Mutating a minibinder against cytidine deaminase

The target is cytidine deaminase, the enzyme that converts cytidine to uridine.

Target sequence: MDRVVEEHVRDASVEPTSPRGDGSAGAPDAREQIQRLIAAARAAREHAYAPYSGYRVGAAALASDGALFTGSNVENASYGLTLCAERVAVAKAVAAGHRPLEAVAIVAEGKAAPCGACRQFLAEFGENLRVYAVGVEDESPVRCWKLSDLLPHSFRLE

Starting minibinder, 75 residues: SEIYAKFGPEGYKVFQQVRMFMLLRIKFGGVPNPESVFEFMLKLNPHIDPKDLKKKFDEFFDILAEELKDQIDAQ

Backbone model:
């Protein structure tokens, strides 16, 4: 059973993270930025390519300068070539020269947290990365984790 | 395969569609609901009589739920 992932996922809180303490009116701006991130992920979900499952996922990555990069899942007839939405969003951000990343939002029906492989992928690009997971309905609760809490022993080469 | 021998090429194609659907739902953290899988199989196979498709689907889903049990339980 999903012992490692299930326990850590269920401990995550929905509470928004504190903004950086750089003297701005951070709490309202940070909350608005997270809502913009979620909205971008929700819109991106409409472009999902999911002919084999019908399960559409949208994602958005937030860089430290406020830039947003979106993605949606890209299924392939060869299962191993399927791309998760969050990987597409993060790959676009990194390819545009944006590292590290501050947050990723993921929108899907019944979505809890990213799978283990996606957690490792995300960990490469953000020391303090926050992950937000939201259902597809407008009133869906926002779940939030620190990526390090989801993957406490990420693989590193140094 | 045993599915191909028992259900022929068309049945094997449906079996692979169900398998892919379930694998992808597991990959994305979803729960493979038999009703939603069957409704999707109807859309993919408009040429198959729905009653005949339902009979194949029920057998295929049971086989695949057991085959993929560890992956489902790991969620």
């Amino acid at each position: 059973m999903d012992r490692v992932v299930e326990e850590h996922v269920r401990d995550a809180s929905v509470e928004p993270t504190s903004p950086r303490g750089d003297g701005s009116a951070g709490a309202p701006d940070a909350r608005e930025q997270i809502q913009r991130l979620i909205a971008a992920a929700r819109a991106a979900r409409e472009h999902a390519y999911a002919p084999y499952s019908g399960y559409r996922v949208g994602a958005a990555a937030l860089a430290s300068d406020g830039a947003l990069f979106t993605g949606s899942n890209v299924e392939n007839a060869s299962y191993g070539l399927t791309l998760c939405a969050e990987r597409v969003a993060v790959a676009k951000a990194v390819a545009a020269g944006h590292r590290p990343l501050e947050a990723v939002a993921i929108v899907a029906e019944g979505k809890a947290a990213p799978c283990g492989a996606c957690r490792q992928f995300l960990a490469e690009f953000g020391e303090n990365l926050r992950v937000y997971a939201v259902g597809v309905e407008d009133e869906s609760p926002v779940r939030c984790w620190k990526l390090s809490d989801l993957l406490p022993h990420s693989f590193r080469l140094e | 395969s045993e599915i191909y021998a028992k259900f022929g090429p068309e049945g094997y194609k449906v079996f692979q569609q169900v398998r892919m659907f379930m694998l992808l739902r597991i990959k994305f953290g979803g729960v493979p609901n038999p009703e939603s899988v069957f409704e999707f199989m109807l859309k993919l196979n408009p040429h198959i009589d729905p009653k005949d498709l339902k009979k194949k689907f029920d057998e295929f889903f049971d086989i695949l739920a057991e085959e993929l049990k560890d992956q489902i339980d790991a969620q």

The site consists mostly of target loops, including P51 to Y55, N73, E75, T82, C84 and K111 to A113, along with V57 on a strand and Y79 and R87 in helices. Every structure and outcome here is a computer prediction, not a laboratory measurement. Each mutant is made from the best binder so far, called the template, and compared with it.

1. Q: Binder F28 lies in helix 2, with no reliably modelled contacts. Does F28->W bring about stronger binding than the template's? A: No, predicted binding is about the same, and the template stays. The larger ring leaves the binder's placement uncertain.

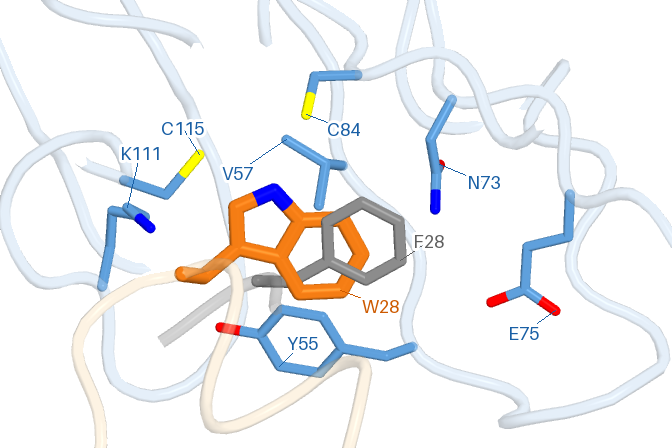
F28->W, with the old side chain gray, the new one orange, and target residues including Y55, V57 and E75 blue. Throughout, dashed lines are the polar contacts of just the one model drawn; a bond that most other predictions lack is treated as absent in the text.

2. Q: The partners of binder L24, also in helix 2, are equally unclear. Would the L24->F mutant bind less well than the template? A: Yes, it is predicted to, so leucine stays. There is no trustworthy pose to explain why.

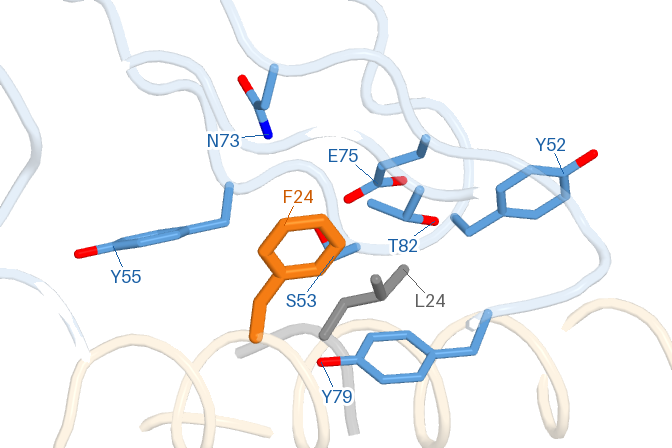
L24->F near target Y52, S53, E75 and Y79.

3. Q: Binder F21 is another helix 2 residue without dependable contacts. Could F21->A cost the binder some of its grip? A: No, the predicted grip tightens greatly, and this mutant becomes the template. The binder now takes a clear position, with A21 against target S53. The bulky ring probably kept the helix from seating.

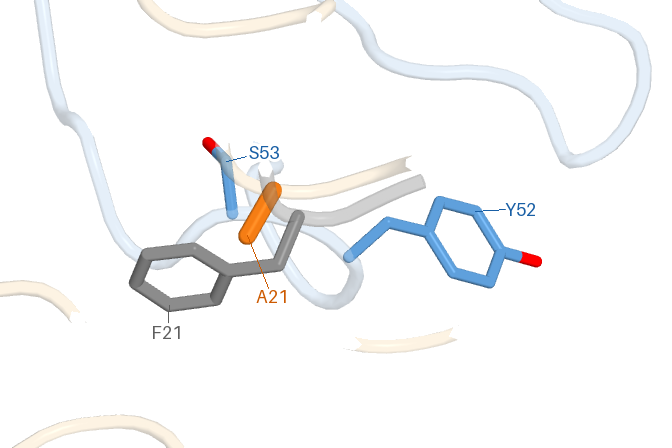
F21->A near target Y52 and S53.

4. Q: Binder F40, in helix 3, rests against target P51, Y52, S53 and G54. Please excuse the basic question, but what does F40->V do to affinity? A: It raises predicted affinity, and V40 joins A21 in the template. Valine touches just target Y52 and S53. Binder A21 loses its S53 contact, and binder K27 comes near the like-charged target R87. A compact side chain may fit this loop better.

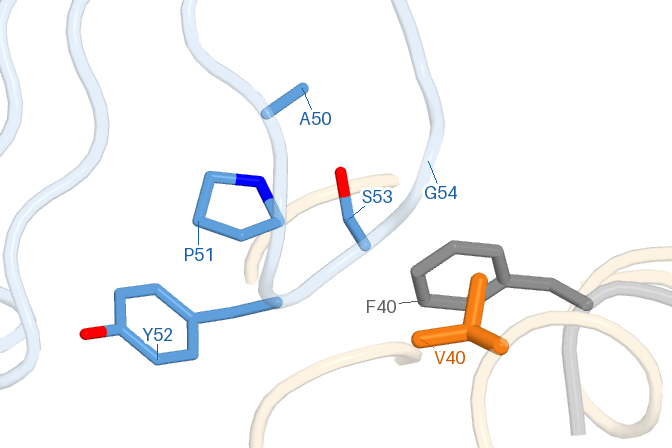
F40->V beside target P51, Y52, S53 and G54.

5. Q: Binder G29, in a loop, grazes target Y55, K111, A112 and A113. Does G29->I strengthen binding? A: No, predicted binding weakens sharply. Isoleucine meets target Y55 and G110, and binder M20 and R25 gain contacts, but binder K27 loses target T82 and C84, and binder F28 loses target V57. The added bulk seems to pry the end of helix 2 away.

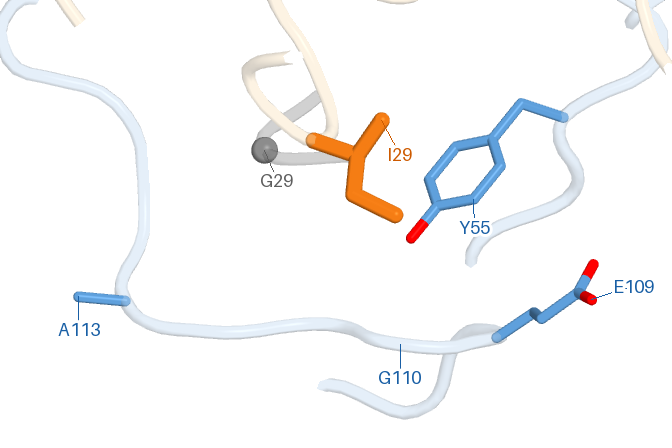
G29->I near target Y55, G110 and A113.

6. Q: Binder D62, in helix 4, has no lasting contact with the target. Would the D62->A mutant bind less well? A: No, about as well in the prediction, and the template is unchanged. Alanine finds no steady partner either, which likely explains the indifference.

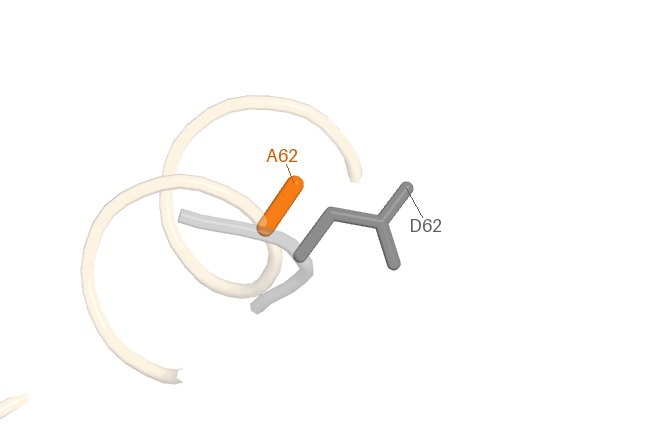
D62->A, with no target residue near enough to draw.

7. Q: Binder F28 now nestles among target Y55, V57, N73, E75, T82 and C84. Could F28->H loosen the grip? A: Yes, the modelled grip loosens. Histidine touches Y55 and N73 and hydrogen-bonds to N73 and E75, while binder G29 gains a backbone hydrogen bond with target A113. These bonds apparently cannot repay the lost packing against V57, T82 and C84.

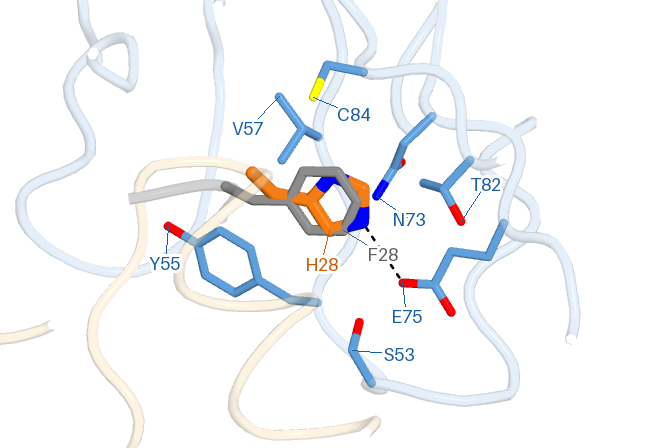
F28->H among target Y55, V57, N73 and E75.

8. Q: Binder L24 now sits against target Y52, S53, E75, Y79 and T82. What does L24->F do to affinity in this template? A: It greatly reduces predicted affinity. Phenylalanine touches the same residues, so the contacts alone do not explain the loss. Its flat ring may suit the space poorly.

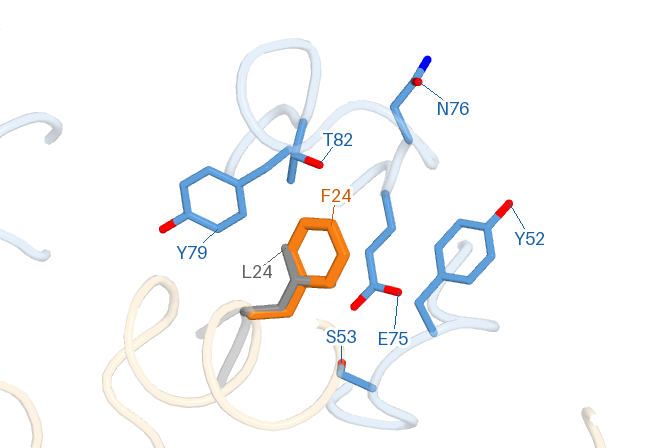
L24->F among target Y52, S53, E75, Y79 and T82.

9. Q: Binder F28 occupies the pocket containing target Y55, V57 and C84. Does F28->R bring about stronger binding? A: No, predicted binding is far weaker. Arginine keeps Y55 and V57, forms a salt bridge with target E86 and hydrogen-bonds to the backbone of target A113. However, the binder shifts, and its K27 leaves target T82 and C84. The pocket seems to prefer a nonpolar ring to a flexible, charged chain.

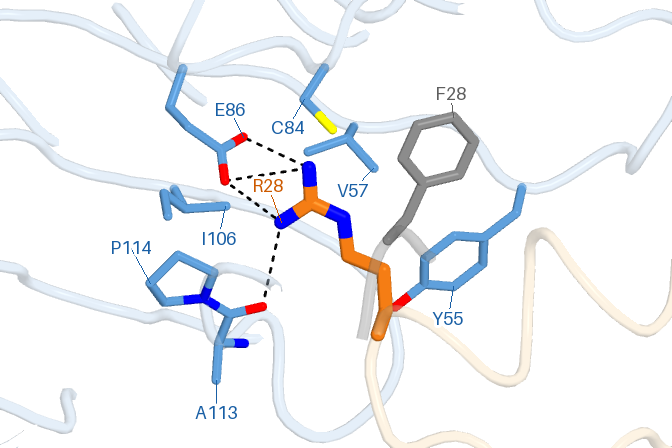
F28->R near target Y55, V57, E86 and A113.

10. Q: Binder R25, in helix 2, hydrogen-bonds to the backbone of target S53 and leans on target Y55. Would the R25->W mutant bind less well? A: No, it is expected to bind about as well, and arginine stays. Tryptophan keeps both interactions and adds packing with target S53 and E109. Binder M20, A21 and N33 also gain contacts, so a busier interface is not necessarily a better one.

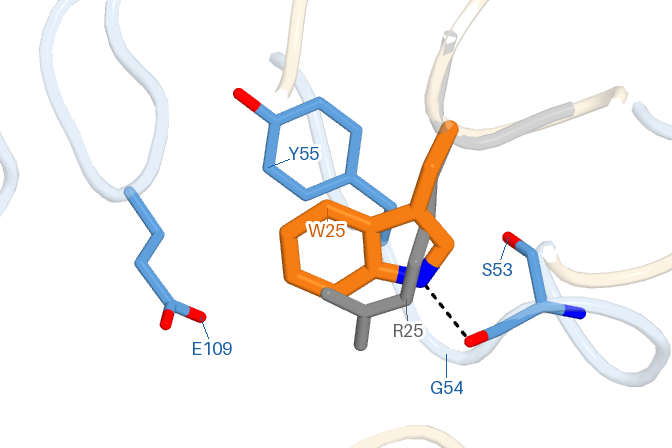
R25->W near target S53, Y55 and E109.

11. Q: Binder L24 reaches from target Y52 and S53 across to E75, Y79 and T82. Could L24->I cost some grip? A: Yes, the predicted grip loosens greatly. Isoleucine misses Y52 and T82. Binder K27 loses target C84, and binder F28 trades target E75 for L83. Although the size is unchanged, branching nearer the backbone probably spoils the fit.

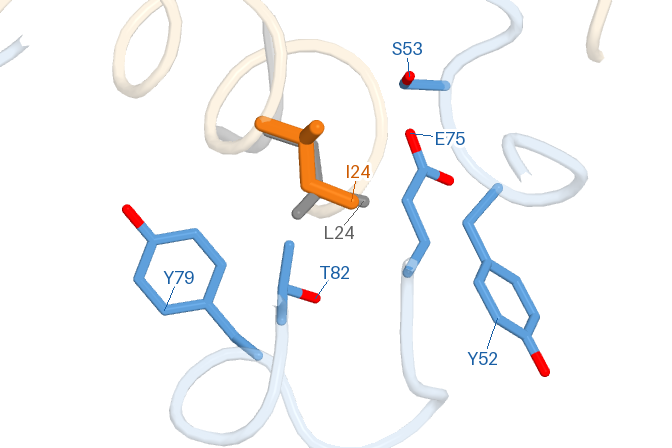
L24->I among target Y52, S53, E75, Y79 and T82.

12. Q: Binder G30, in the loop, only brushes target Y55. What does G30->Y do to affinity? A: It reduces computed affinity steeply. Tyrosine lies against Y55, and binder M20 gains target Y52, neither of which accounts for the drop. The loop may need a backbone shape that glycine adopts more easily.

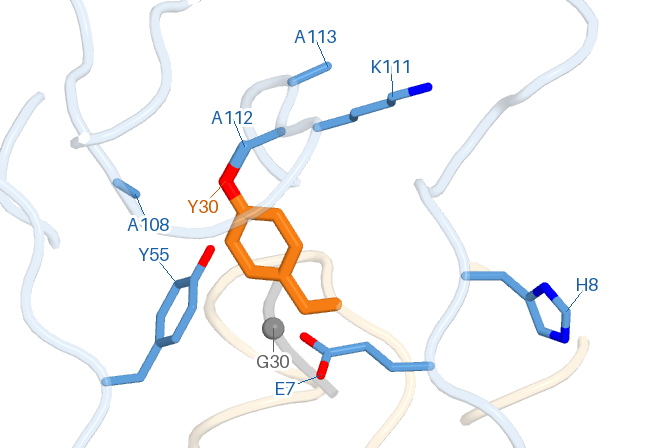
G30->Y near target Y55, K111, A112 and A113.

13. Q: Binder L24 offers a nonpolar surface to target Y52, S53, E75, Y79 and T82. Does L24->N strengthen binding? A: No, predicted binding is much weaker. Asparagine retains only E75 and Y79, although binder M20 picks up Y52. A small polar amide likely cannot fill the space as leucine does.

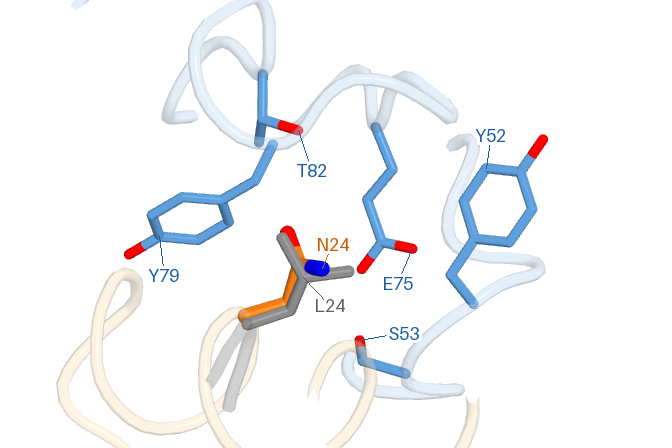
L24->N among target Y52, S53, E75, Y79 and T82.

14. Q: Binder V40 touches target Y52 and S53. Would the V40->S mutant bind less well? A: Yes, far less well, as modelled. Serine hydrogen-bonds to the S53 backbone but gives up valine's packing, while binder L44 meets Y52. The position appears to need nonpolar character as well as modest size.

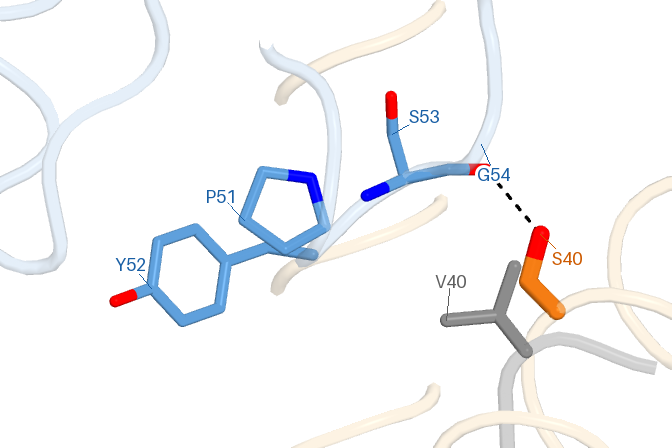
V40->S beside target P51, Y52, S53 and G54.

15. Q: Binder G29 skims target Y55 and K111 to A113. Could G29->V cost some grip? A: Yes, a great deal of the predicted grip. Valine contacts Y55, and the binder shifts. As with isoleucine, binder K27 loses target T82 and C84, and binder F28 loses target V57, suggesting too little room for a branched side chain.

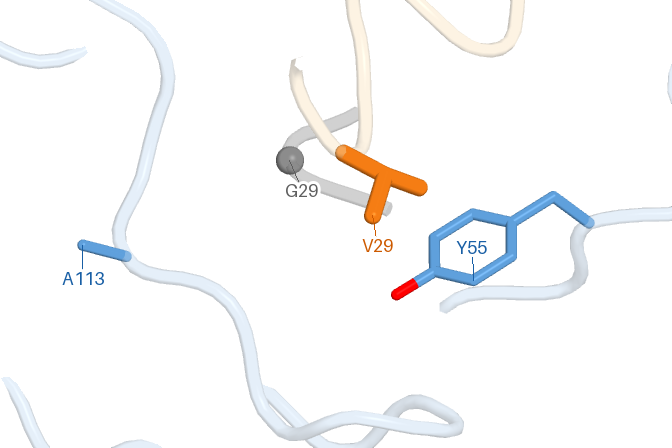
G29->V near target Y55 and A113.

16. Q: Binder L44, in helix 3, makes glancing contact with target P51. What does L44->I do to affinity? A: It reduces predicted affinity. Isoleucine touches P51 just as lightly, so the contacts offer no explanation.

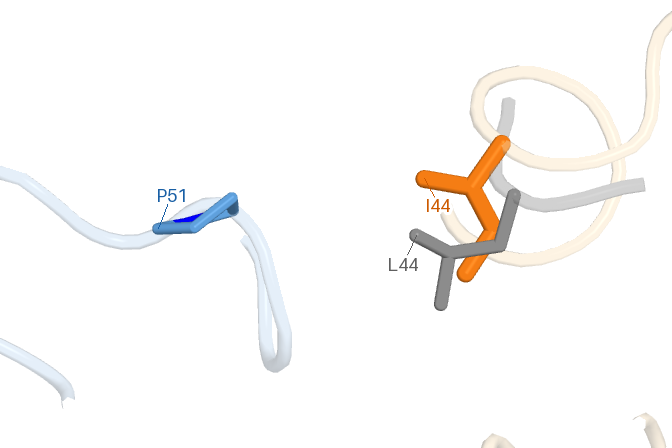
L44->I near target P51.

17. Q: Binder L24 lies against the acidic target E75, as well as Y52, S53, Y79 and T82. Does L24->K bring about stronger binding? A: No, predicted binding weakens severely, and the binder can no longer be placed reliably. Burying a charge probably costs more than pairing with E75 could return.

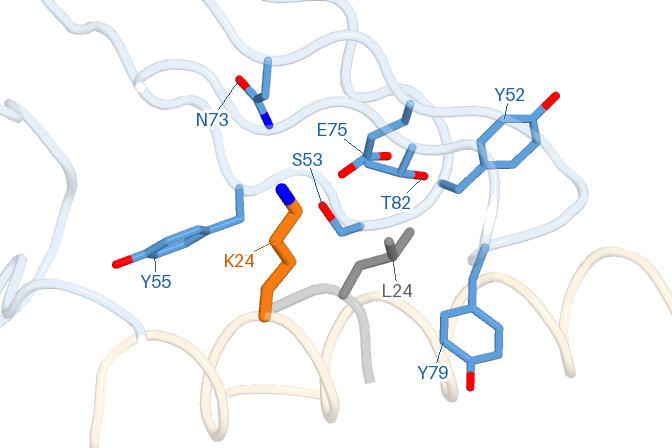
L24->K near target Y52, E75, Y79 and T82.

18. Q: Binder K27, in helix 2, runs along target Y79, T82 and C84, close to the positive R87. Would the K27->N mutant bind less well? A: Yes, much less well in the prediction. Asparagine touches and hydrogen-bonds to Y79 but misses T82 and C84. Lysine's long hydrocarbon stem seems to be worth more than relief from charge repulsion.

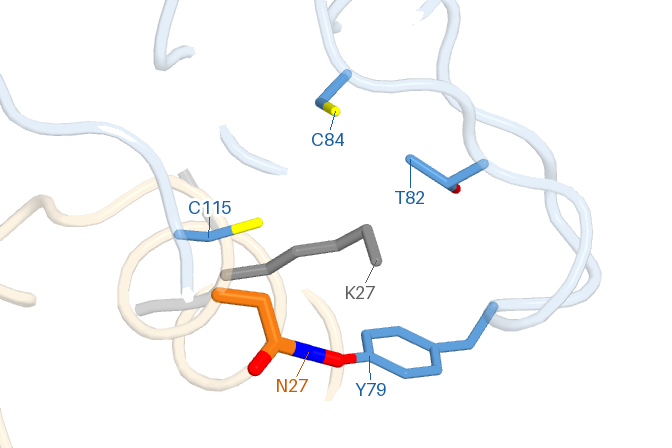
K27->N near target Y79, T82 and C84.

The best design is F21->A + F40->V, which has a confidently modelled interface and is predicted to bind far better than the start.

Its sequence: SEIYAKFGPEGYKVFQQVRMAMLLRIKFGGVPNPESVFEVMLKLNPHIDPKDLKKKFDEFFDILAEELKDQIDAQ

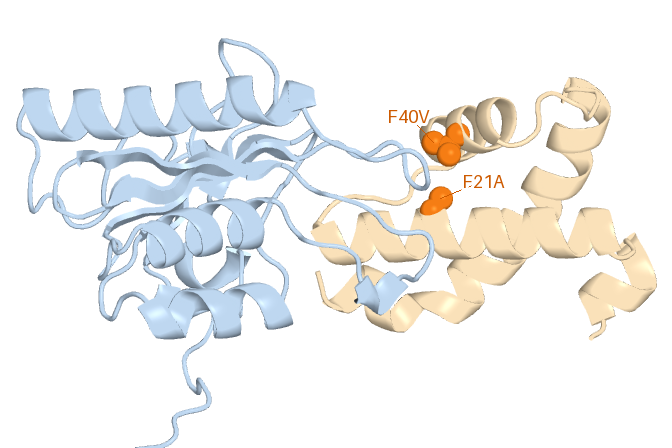
The whole complex, with the target pale blue, the binder pale orange and the side chains from F21->A + F40->V as orange spheres.

The predictions favor an interface carried by binder helix 2. Position 24 wants leucine, set between target Y52 and Y79; phenylalanine, isoleucine, asparagine and lysine all do much worse. Position 28 prefers phenylalanine to histidine or arginine in the pocket around target Y55, V57 and C84. Position 27 benefits from a long side chain reaching target T82 and C84, while position 25 accepts arginine or tryptophan, both of which hydrogen-bond to the backbone of target S53. Binder M20 and L23 also cover target Y79, though neither is varied here.

Around this core, the predictions favor a small alanine at binder position 21, a compact nonpolar valine at 40 against target Y52 and S53, glycines at 29 and 30, and leucine over isoleucine at 44. They argue against phenylalanine at 21 or 40, bulk in the glycine loop, and trading well-fitted nonpolar packing for hydrogen bonds or salt bridges.